# Editing an antibody Fv against a regulator of ribonuclease activity B domain

## The starting interface

The starting design is an antibody Fv that sits across an acidic helix of a regulator of ribonuclease activity B domain-containing protein from Betaproteobacteria. All structures are predicted, and every binding outcome is inferred from them rather than measured.

Target: MTRYIDFTFLFAEPDEAEAFADDCAELEYQVDISEYDGDDDRYGWIAIVTLKMEPHSAPMTAAEIAMRGFATRHGGRYAGWA

Starting design: VH: QVQLVQSGAEVKKPGSSVKVSCKASGGSVISHVISWVRQAPGQGLEWMGWIYQLADIANYAQKFQGRVIITADESSNTAYMELNSLKSEDTAVYYCAKSEEERSPSRTYPRTIPAAIWGQGTMVTVSS VL: DIVLTQTPLSLPVSLGDQASISCRSSQSLLNDFGINKLHWYLQKPGQSPKLLIYKASNRYSGVPDRFSGSGSGTDFTLKISRVEAEDLGVYFCSQTLNLESITFGAGTKLELK

Predicted starting complex, target first:
């Protein structure tokens, strides 16, 4: 059953999060960037990618792999999905 | 200031293959979607496929699936389109086109302008 | 595949006329975020296509303000308020709602009477 899935990524700096979002934008992924209020001082910024797909599907795995690659390019950390 | 410069015109026999190059003079071909579009003489535009090399994703129009291979090379900043098993119906001008980032102070995503910058075109003539 | 139907296929004009070109889609081009994924290109004789309007109504950089795009969902219009000689050529609409199957309209030729 398809539904909206949020993928969370953390970045130290806003320009890193913006570069990540630009990579996602080529695939038409919706990305929301905001300041991170968590307890981990290493990260100041959060990027949330929202995709509509079947959980645990092949398309979801492919998207996850691509976004983790984008995050790694820009010094970000993948924090999971929901 | 980004320009896409394509390889020169080609004359091919039926059953052969052609590989058209598309070199960017600025910007990175691997970090943007590069599309290939063709136009038969006197006809409209026909999308063939695109590549987003950064994500290792390529998509092909169903009509060309199995005959077209689109690739990109970071070191030369060049994209390629190879069309196999050529027929006379493949006589056309082949274009590459590149996406561009939308200029905005807003953090609204996606902010991509598809197929914003086009190469000059490559004429491929397939005749016996 | 999403079919784009352009009307008219040929539009004879005099310089200074207002011109209006229609693109109708077989299904809505409005994405989940309220963005119409419909774009307009001009191909002048002997040239590559050039982007005019993206996302239905946004003029691309360097495009004169006599060009405007409007519409939403399935019905889209490109208008030229006063046609100049440099505007002559073939106009194409294109959709990118489905990235696995990008399509173009058949074109509208803007030509002198």
């Amino acid at each position: 059953m398809t539904r909206y899935i949020d993928f969370t990524f953390l970045f130290a700096e806003p320009d890193e999060a913006e570069a990540f979002a630009d990579d996602c934008a080529e695939l038409e992924y919706q990305v929301d960037i905001s300041e991170y209020d968590g307890d981990d001082d290493r990260y100041g910024w959060i990027a949330i990618v929202t995709l509509k797909m079947e959980p645990h599907s092949a398309p979801m795995t492919a998207a996850e792999i691509a976004m983790r690659g984008f995050a790694t390019r820009h010094g970000g950390r993948y924090a999971g999905w929901a | 200031q980004v320009q896409l410069v394509q390889s020169g015109a080609e004359v091919k026999k039926p059953g052969s293959s052609v590989k058209v190059s598309c070199k960017a003079s600025g910007g990175s071909v691997i970090s943007h979607v590069i599309s290939w579009v063709r136009q038969a003489p006197g006809q409209g535009l026909e999308w063939m496929g695109w590549i987003y090399q950064l994500a290792d994703i390529a998509n092909y129009a169903q009509k060309f699936q199995g005959r077209v291979i689109i690739t990109a090379d970071e070191s030369s900043n060049t994209a390629y389109m190879e069309l196999n098993s050529l027929k006379s119906e493949d006589t056309a001008v082949y274009y590459c086109a590149k996406s561009e980032e939308e200029r905005s102070p807003s953090r609204t995503y996606p902010r991509t302008i598809p197929a914003a910058i086009w190469g000059q075109g490559t004429m491929v003539t397939v005749s016996s | 595949d999403i079919v784009l139907t352009q009307t008219p296929l040929s539009l004879p004009v005099s310089l200074g006329d207002q011109a209006s070109i229609s693109c109708r889609s077989s299904q809505s081009l409005l994405n989940d975020f309220g963005i119409n994924k419909l774009h307009w290109y001009l191909q002048k004789p002997g040239q590559s296509p050039k982007l005019l309007i993206y996302k239905a109504s946004n003029r691309y950089s360097g495009v004169p303000d006599r060009f405007s795009g409007s519409g939403s969902g399935t019905d889209f219009t490109l208008k030229i308020s006063r046609v100049e000689a440099e505007d002559l050529g073939v106009y194409f609409c294109s959709q990118t709602l489905n990235l696995e199957s990008i399509t173009f309209g058949a074109g509208t030729k803007l030509e002198l009477k």

HC and LC mark residues of the binder's heavy and light chains, and unmarked residues belong to the target. Numbering is sequential along each chain.

Target Glu26 lies at the centre, hydrogen bonded to HC Ser99 and the backbone of HC Val33. CDR-H2 covers Leu27 and Phe70, while CDR-H3 runs past Glu18, Asp22 and Ala25 to the strand containing Val31. The light chain meets the loop bearing Glu28 and Gln30.

## Around the acidic helix

Combining HC Thr112His with LC Lys37Tyr makes predicted binding much weaker. In the starting design, HC Thr112 of CDR-H3 hydrogen bonds to the Ala25 backbone, and LC Lys37 of CDR-L1 forms a salt bridge with Glu28. Tyrosine cannot supply that charge, but the mutant has no reliable pose and neither edit can be singled out.

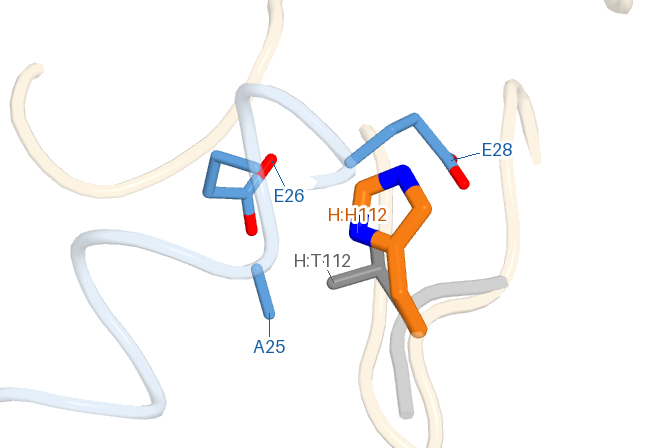
HC Thr112His overlaid on the earlier pose near Ala25, Glu26 and Glu28, with the old side chain gray, the new one orange and target residues blue. The close-ups each come from a single predicted structure, whose polar contacts are dashed; the text goes by what most predictions agree on, which may be fewer bonds.

Predicted binding is also much weaker for HC Leu54Glu with HC Ser99Tyr. HC Leu54 in CDR-H2 rests against Asp23, Phe70 and Arg73, and the small HC Ser99 in CDR-H3 bonds to Glu26. Repulsion from Asp23 or crowding at Glu26 is plausible, although the mutant's placement is uncertain.

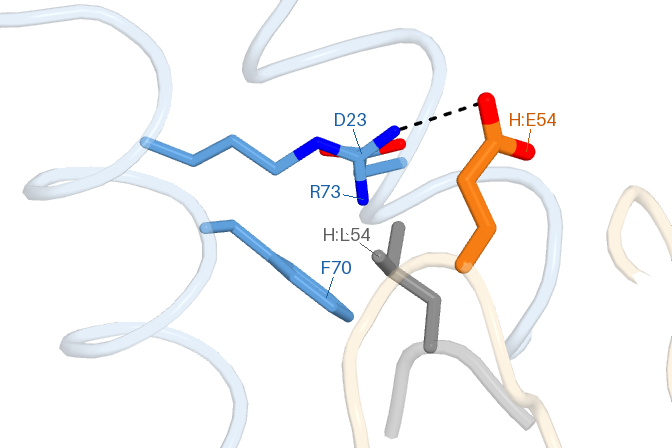
HC Leu54Glu beside Asp23, Phe70 and Arg73.

The mutant carrying HC Tyr52Lys and LC Phe33Tyr is predicted to bind far more weakly. HC Tyr52 in CDR-H2 lies against Glu26, Leu27 and Phe70 and hydrogen bonds to the Asp23 backbone, while LC Phe33 in CDR-L1 contacts Gln30. A flexible, charged lysine probably replaces the ring poorly, but no dependable pose emerges and the light-chain edit may contribute.

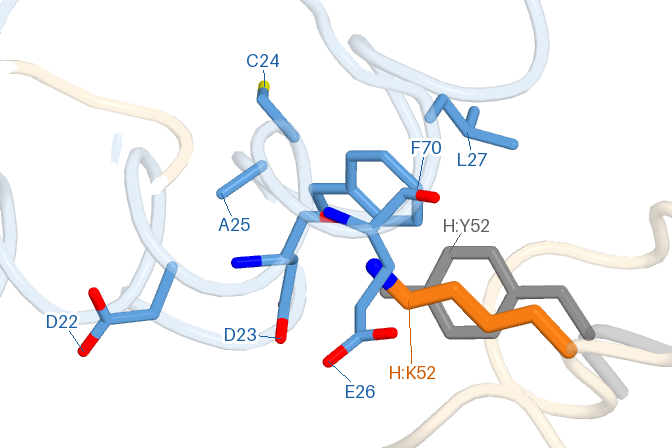
HC Tyr52Lys overlaid on the earlier pose near Asp23, Glu26, Leu27 and Phe70.

HC Glu101Arg alone gives stronger predicted binding. The original CDR-H3 glutamate holds a negative charge close to Asp22, whereas arginine lies against Asp22 and Glu26 and forms salt bridges with them. The gain likely comes from turning repulsion into attraction. This mutant replaces the starting sequence as the working design.

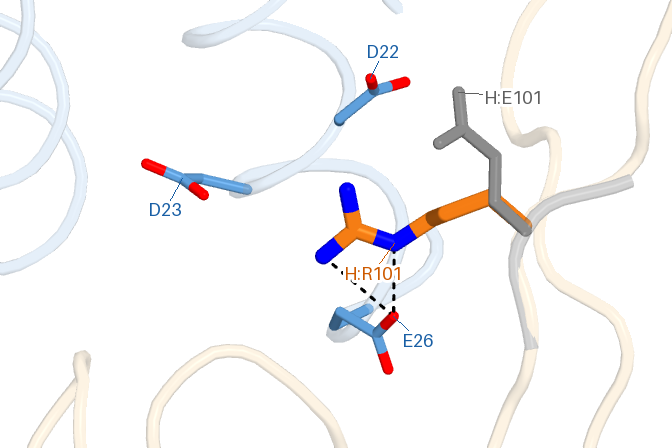
HC Glu101Arg beside Asp22, Asp23 and Glu26.

## The Glu28 loop and the light-chain edge

With HC Pro110Tyr, predicted binding is much weaker than in the working design. The CDR-H3 proline fits against Ala25 and Glu28, but tyrosine only grazes Gln30, and neighbouring HC Tyr109 loses contact with Ala21. Proline's compact, rigid ring may help set the shape of the binder's loop.

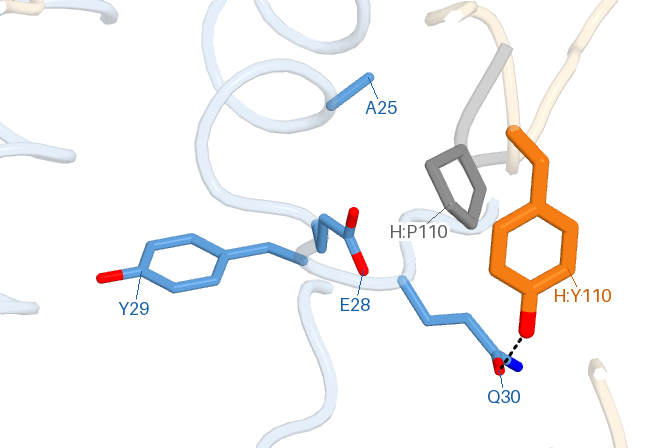
HC Pro110Tyr with Ala25, Glu28, Tyr29 and Gln30.

LC Asp32Trp likewise leaves predicted binding much weaker. This CDR-L1 aspartate only skims Tyr4 and Lys52, yet the tryptophan mutant cannot be placed with confidence. Such faint contacts do not explain so large a loss.

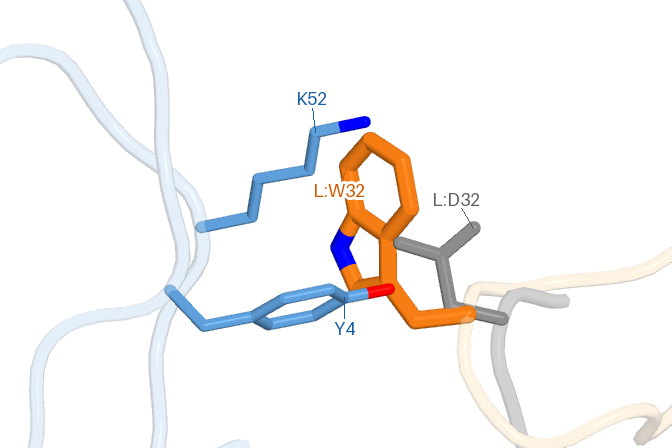
LC Asp32Trp near Tyr4 and Lys52.

Together, HC Arg107Tyr and HC Thr112Met make predicted binding stronger, and both CDR-H3 edits enter the working design. HC Arg107 gives up a salt bridge with Glu18 and contact with Trp45, and the tyrosine finds no consistent partner. HC Met112 lacks the threonine's hydrogen bond to Ala25 but extends its packing from Ala25 and Glu26 to Glu28.

Elsewhere, LC Asp32 gains a salt bridge with Lys52 and joins LC Phe33 against Tyr4, while HC Tyr109 leaves Ala21 and Ile33. The long, flexible methionine may suit the end of the helix, but its effect cannot be separated from the tyrosine's.

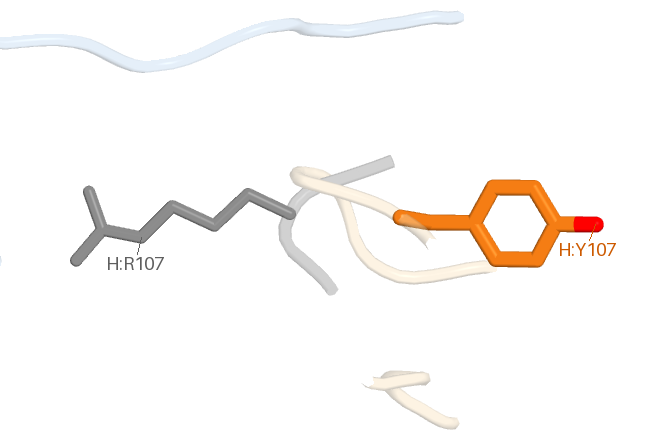
HC Arg107Tyr with the old binder overlaid on the new pose and no target residue near enough to draw.

## Glu26 and the Val31 strand

Pairing HC Val33Tyr with HC Thr108Val produces much weaker predicted binding. In CDR-H1, HC Tyr33 keeps the backbone hydrogen bond to Glu26 but loses the valine's packing there. In CDR-H3, HC Thr108 brushes Val31 and Asp32, and its replacement is similarly marginal at Gln30 and Val31. HC Arg101 gains a hydrogen bond to the Asp22 backbone, while LC Leu99 loses contact with Leu27. Poorer packing on the helix may be responsible, though neither edit is tested alone.

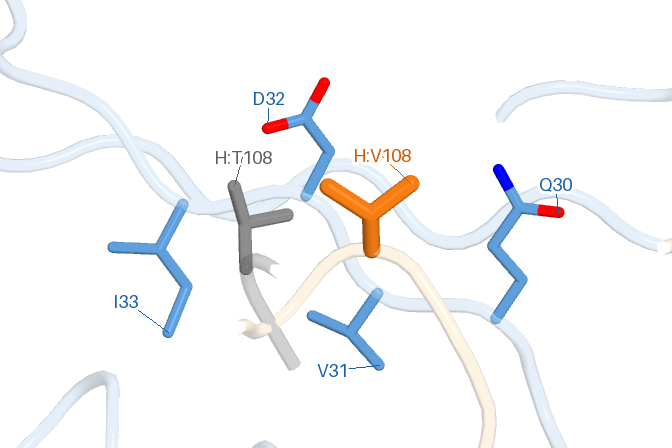
HC Thr108Val alongside Gln30, Val31, Asp32 and Ile33.

Predicted binding becomes stronger with HC Ser31Thr and HC Pro114Ile, and both are carried forward. Their own contacts explain little. HC Thr31 in CDR-H1 grazes Glu26, as the serine does, and also Arg73, while neither residue at HC position 114 in CDR-H3 steadily touches the target.

The larger changes lie elsewhere. HC Tyr107 now rests on Val31, and both it and HC Thr108 form backbone-to-backbone hydrogen bonds with that residue, as the light chain loses its recent packing on Tyr4 and salt bridge with Lys52. Removing a proline may free CDR-H3 to pair with the strand, but the two edits are not isolated.

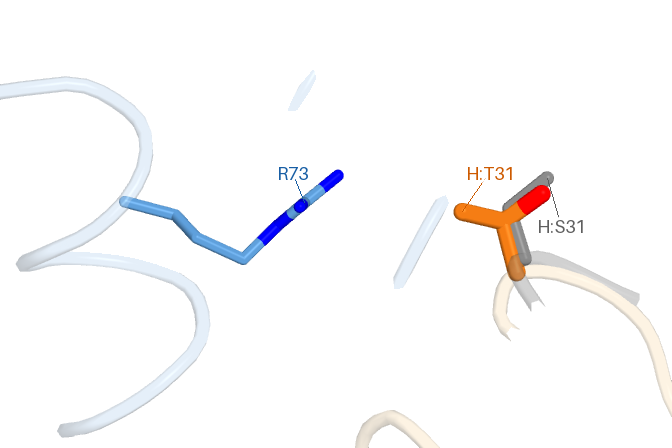
HC Ser31Thr near Arg73.

## The light chain at Glu28

The LC Asp32Arg and LC Leu99Arg mutant shows much weaker predicted binding. In the working design, LC Asp32 only just reaches Tyr4, and LC Leu99 of CDR-L3 lies against Glu28. The mutant has no trustworthy pose to reveal the cause, but it suggests that an acidic surface does not welcome positive charge everywhere.

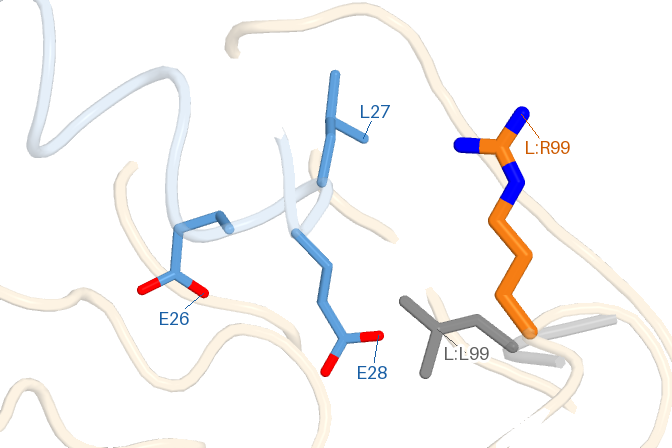
LC Leu99Arg overlaid on the earlier pose near Glu26, Leu27 and Glu28.

## The heavy chain's aromatic contacts

HC His32Phe with HC Tyr107Phe makes predicted binding much weaker. HC His32 in CDR-H1 sits against Glu26, which phenylalanine scarcely reaches. HC Phe107 retains the tyrosine's contacts with Glu18, Ala21 and Ile33 but loses both packing and backbone pairing with Val31. HC Thr108 also loses its bond to Val31 and its contact with Asp32. The tyrosine hydroxyl may indirectly help position the loop, although either edit could drive the loss.

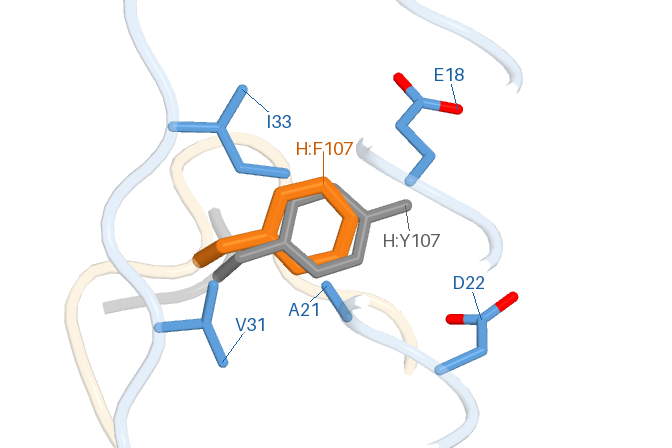
HC Tyr107Phe among Glu18, Ala21, Asp22, Val31 and Ile33.

On its own, HC Tyr52Trp yields far weaker predicted binding, and the mutant finds no convincing pose. Tryptophan is aromatic but larger and lacks the hydroxyl, so it probably cannot reproduce both the fit against Leu27 and Phe70 and the hydrogen bond to Asp23.

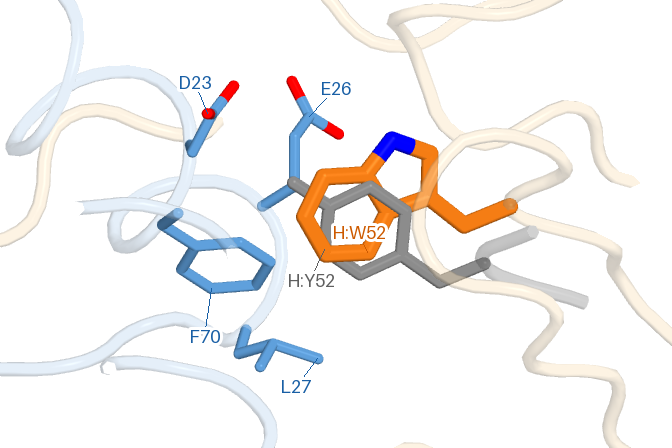
HC Tyr52Trp with Asp23, Glu26, Leu27 and Phe70.

When HC Thr31Val accompanies HC Tyr52Lys, predicted binding is again much weaker and the placement unreliable. HC Thr31 only skirts Glu26 and Arg73, so losing the closely fitted tyrosine is the likelier cause, though this remains an inference.

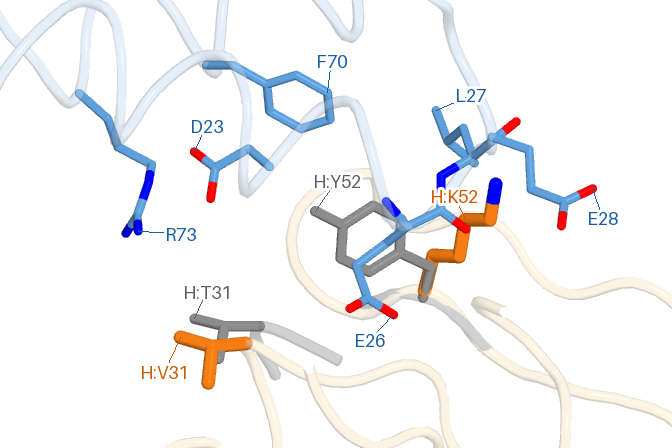
HC Tyr52Lys and HC Thr31Val overlaid on the earlier pose near Asp23, Glu26, Leu27, Phe70 and Arg73.

Much weaker predicted binding also follows HC Tyr52His with HC Tyr107Phe. Histidine preserves contact with Glu26, Leu27 and Phe70 but not the bond to the Asp23 backbone, and HC Phe107 keeps only Ile33. HC Trp50 gains contact with Leu27, while HC Leu54 leaves Asp23 and HC Thr108 no longer pairs with Val31. Both edits remove a tyrosine hydroxyl, suggesting that a ring alone is insufficient at one or both sites.

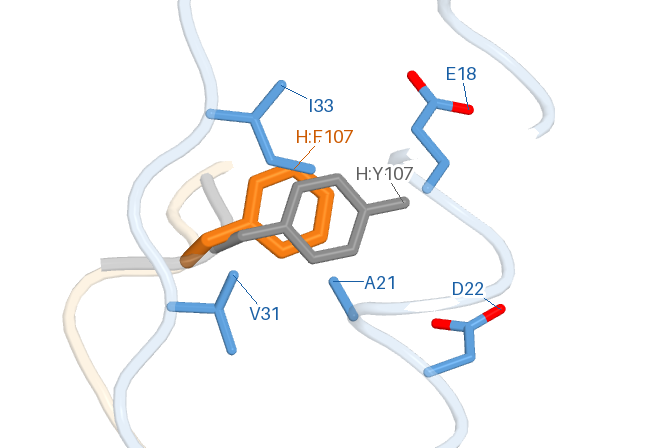
HC Tyr107Phe beside Glu18, Ala21, Asp22, Val31 and Ile33.

The mutant with HC Tyr52Trp and HC Ala55Val is predicted to bind much more weakly. Both original CDR-H2 residues touch Phe70, and enlarging them leaves no reliable pose. The tryptophan edit causes a large loss by itself, so valine evidently does not rescue it, and its own effect is unknown.

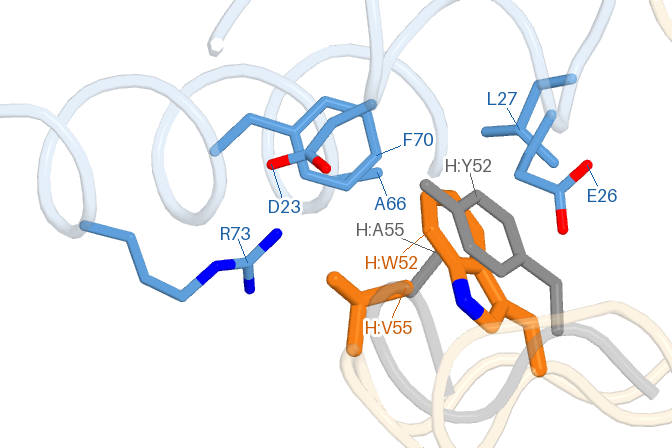
HC Tyr52Trp and HC Ala55Val near Asp23, Glu26, Leu27, Ala66, Phe70 and Arg73.

## The whole interface

The best design overall carries HC Ser31Thr, HC Glu101Arg, HC Arg107Tyr, HC Thr112Met and HC Pro114Ile, with an unchanged light chain. Its predicted binding is much stronger than that of the starting design, and its interface is modelled with confidence.

Final design: VH: QVQLVQSGAEVKKPGSSVKVSCKASGGSVITHVISWVRQAPGQGLEWMGWIYQLADIANYAQKFQGRVIITADESSNTAYMELNSLKSEDTAVYYCAKSERERSPSYTYPRMIIAAIWGQGTMVTVSS VL: DIVLTQTPLSLPVSLGDQASISCRSSQSLLNDFGINKLHWYLQKPGQSPKLLIYKASNRYSGVPDRFSGSGSGTDFTLKISRVEAEDLGVYFCSQTLNLESITFGAGTKLELK

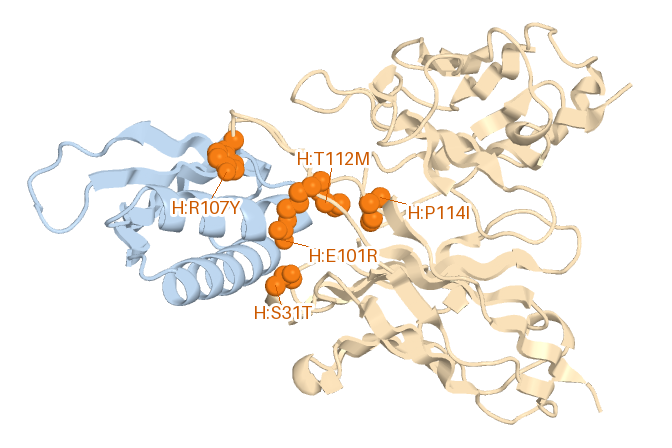
The final complex, with the target pale blue, the binder pale orange and side chains that differ from the start as orange spheres.

The predictions favor positive charge placed directly against the target's acids: HC Arg101 by Asp22 and Glu26, HC Arg111 at Asp22, and LC Lys37 at Glu28. Around Glu26, they favor keeping HC His32 and the compact HC Val33 and HC Ser99. Over Leu27 and Phe70, the preferred arrangement is HC Tyr52, combining ring packing with a hydrogen bond, flanked by nonpolar HC Leu54, HC Ala55 and HC Ile57.

The favored CDR-H3 pairs with the Val31 strand through the backbones of HC Tyr107 and HC Thr108 and lays flexible HC Met112 across the helix end, while nonpolar LC Phe33 and LC Leu99 cover the adjoining loop. Support for most of these choices comes from paired edits or modelled contacts.

Single edits give the clearest warnings: the predictions disfavor glutamate at HC position 101, tryptophan in place of HC Tyr52 or LC Asp32, and tyrosine in place of HC Pro110. Paired edits add caution about removing interface tyrosine hydroxyls or adding arginines along the light-chain edge.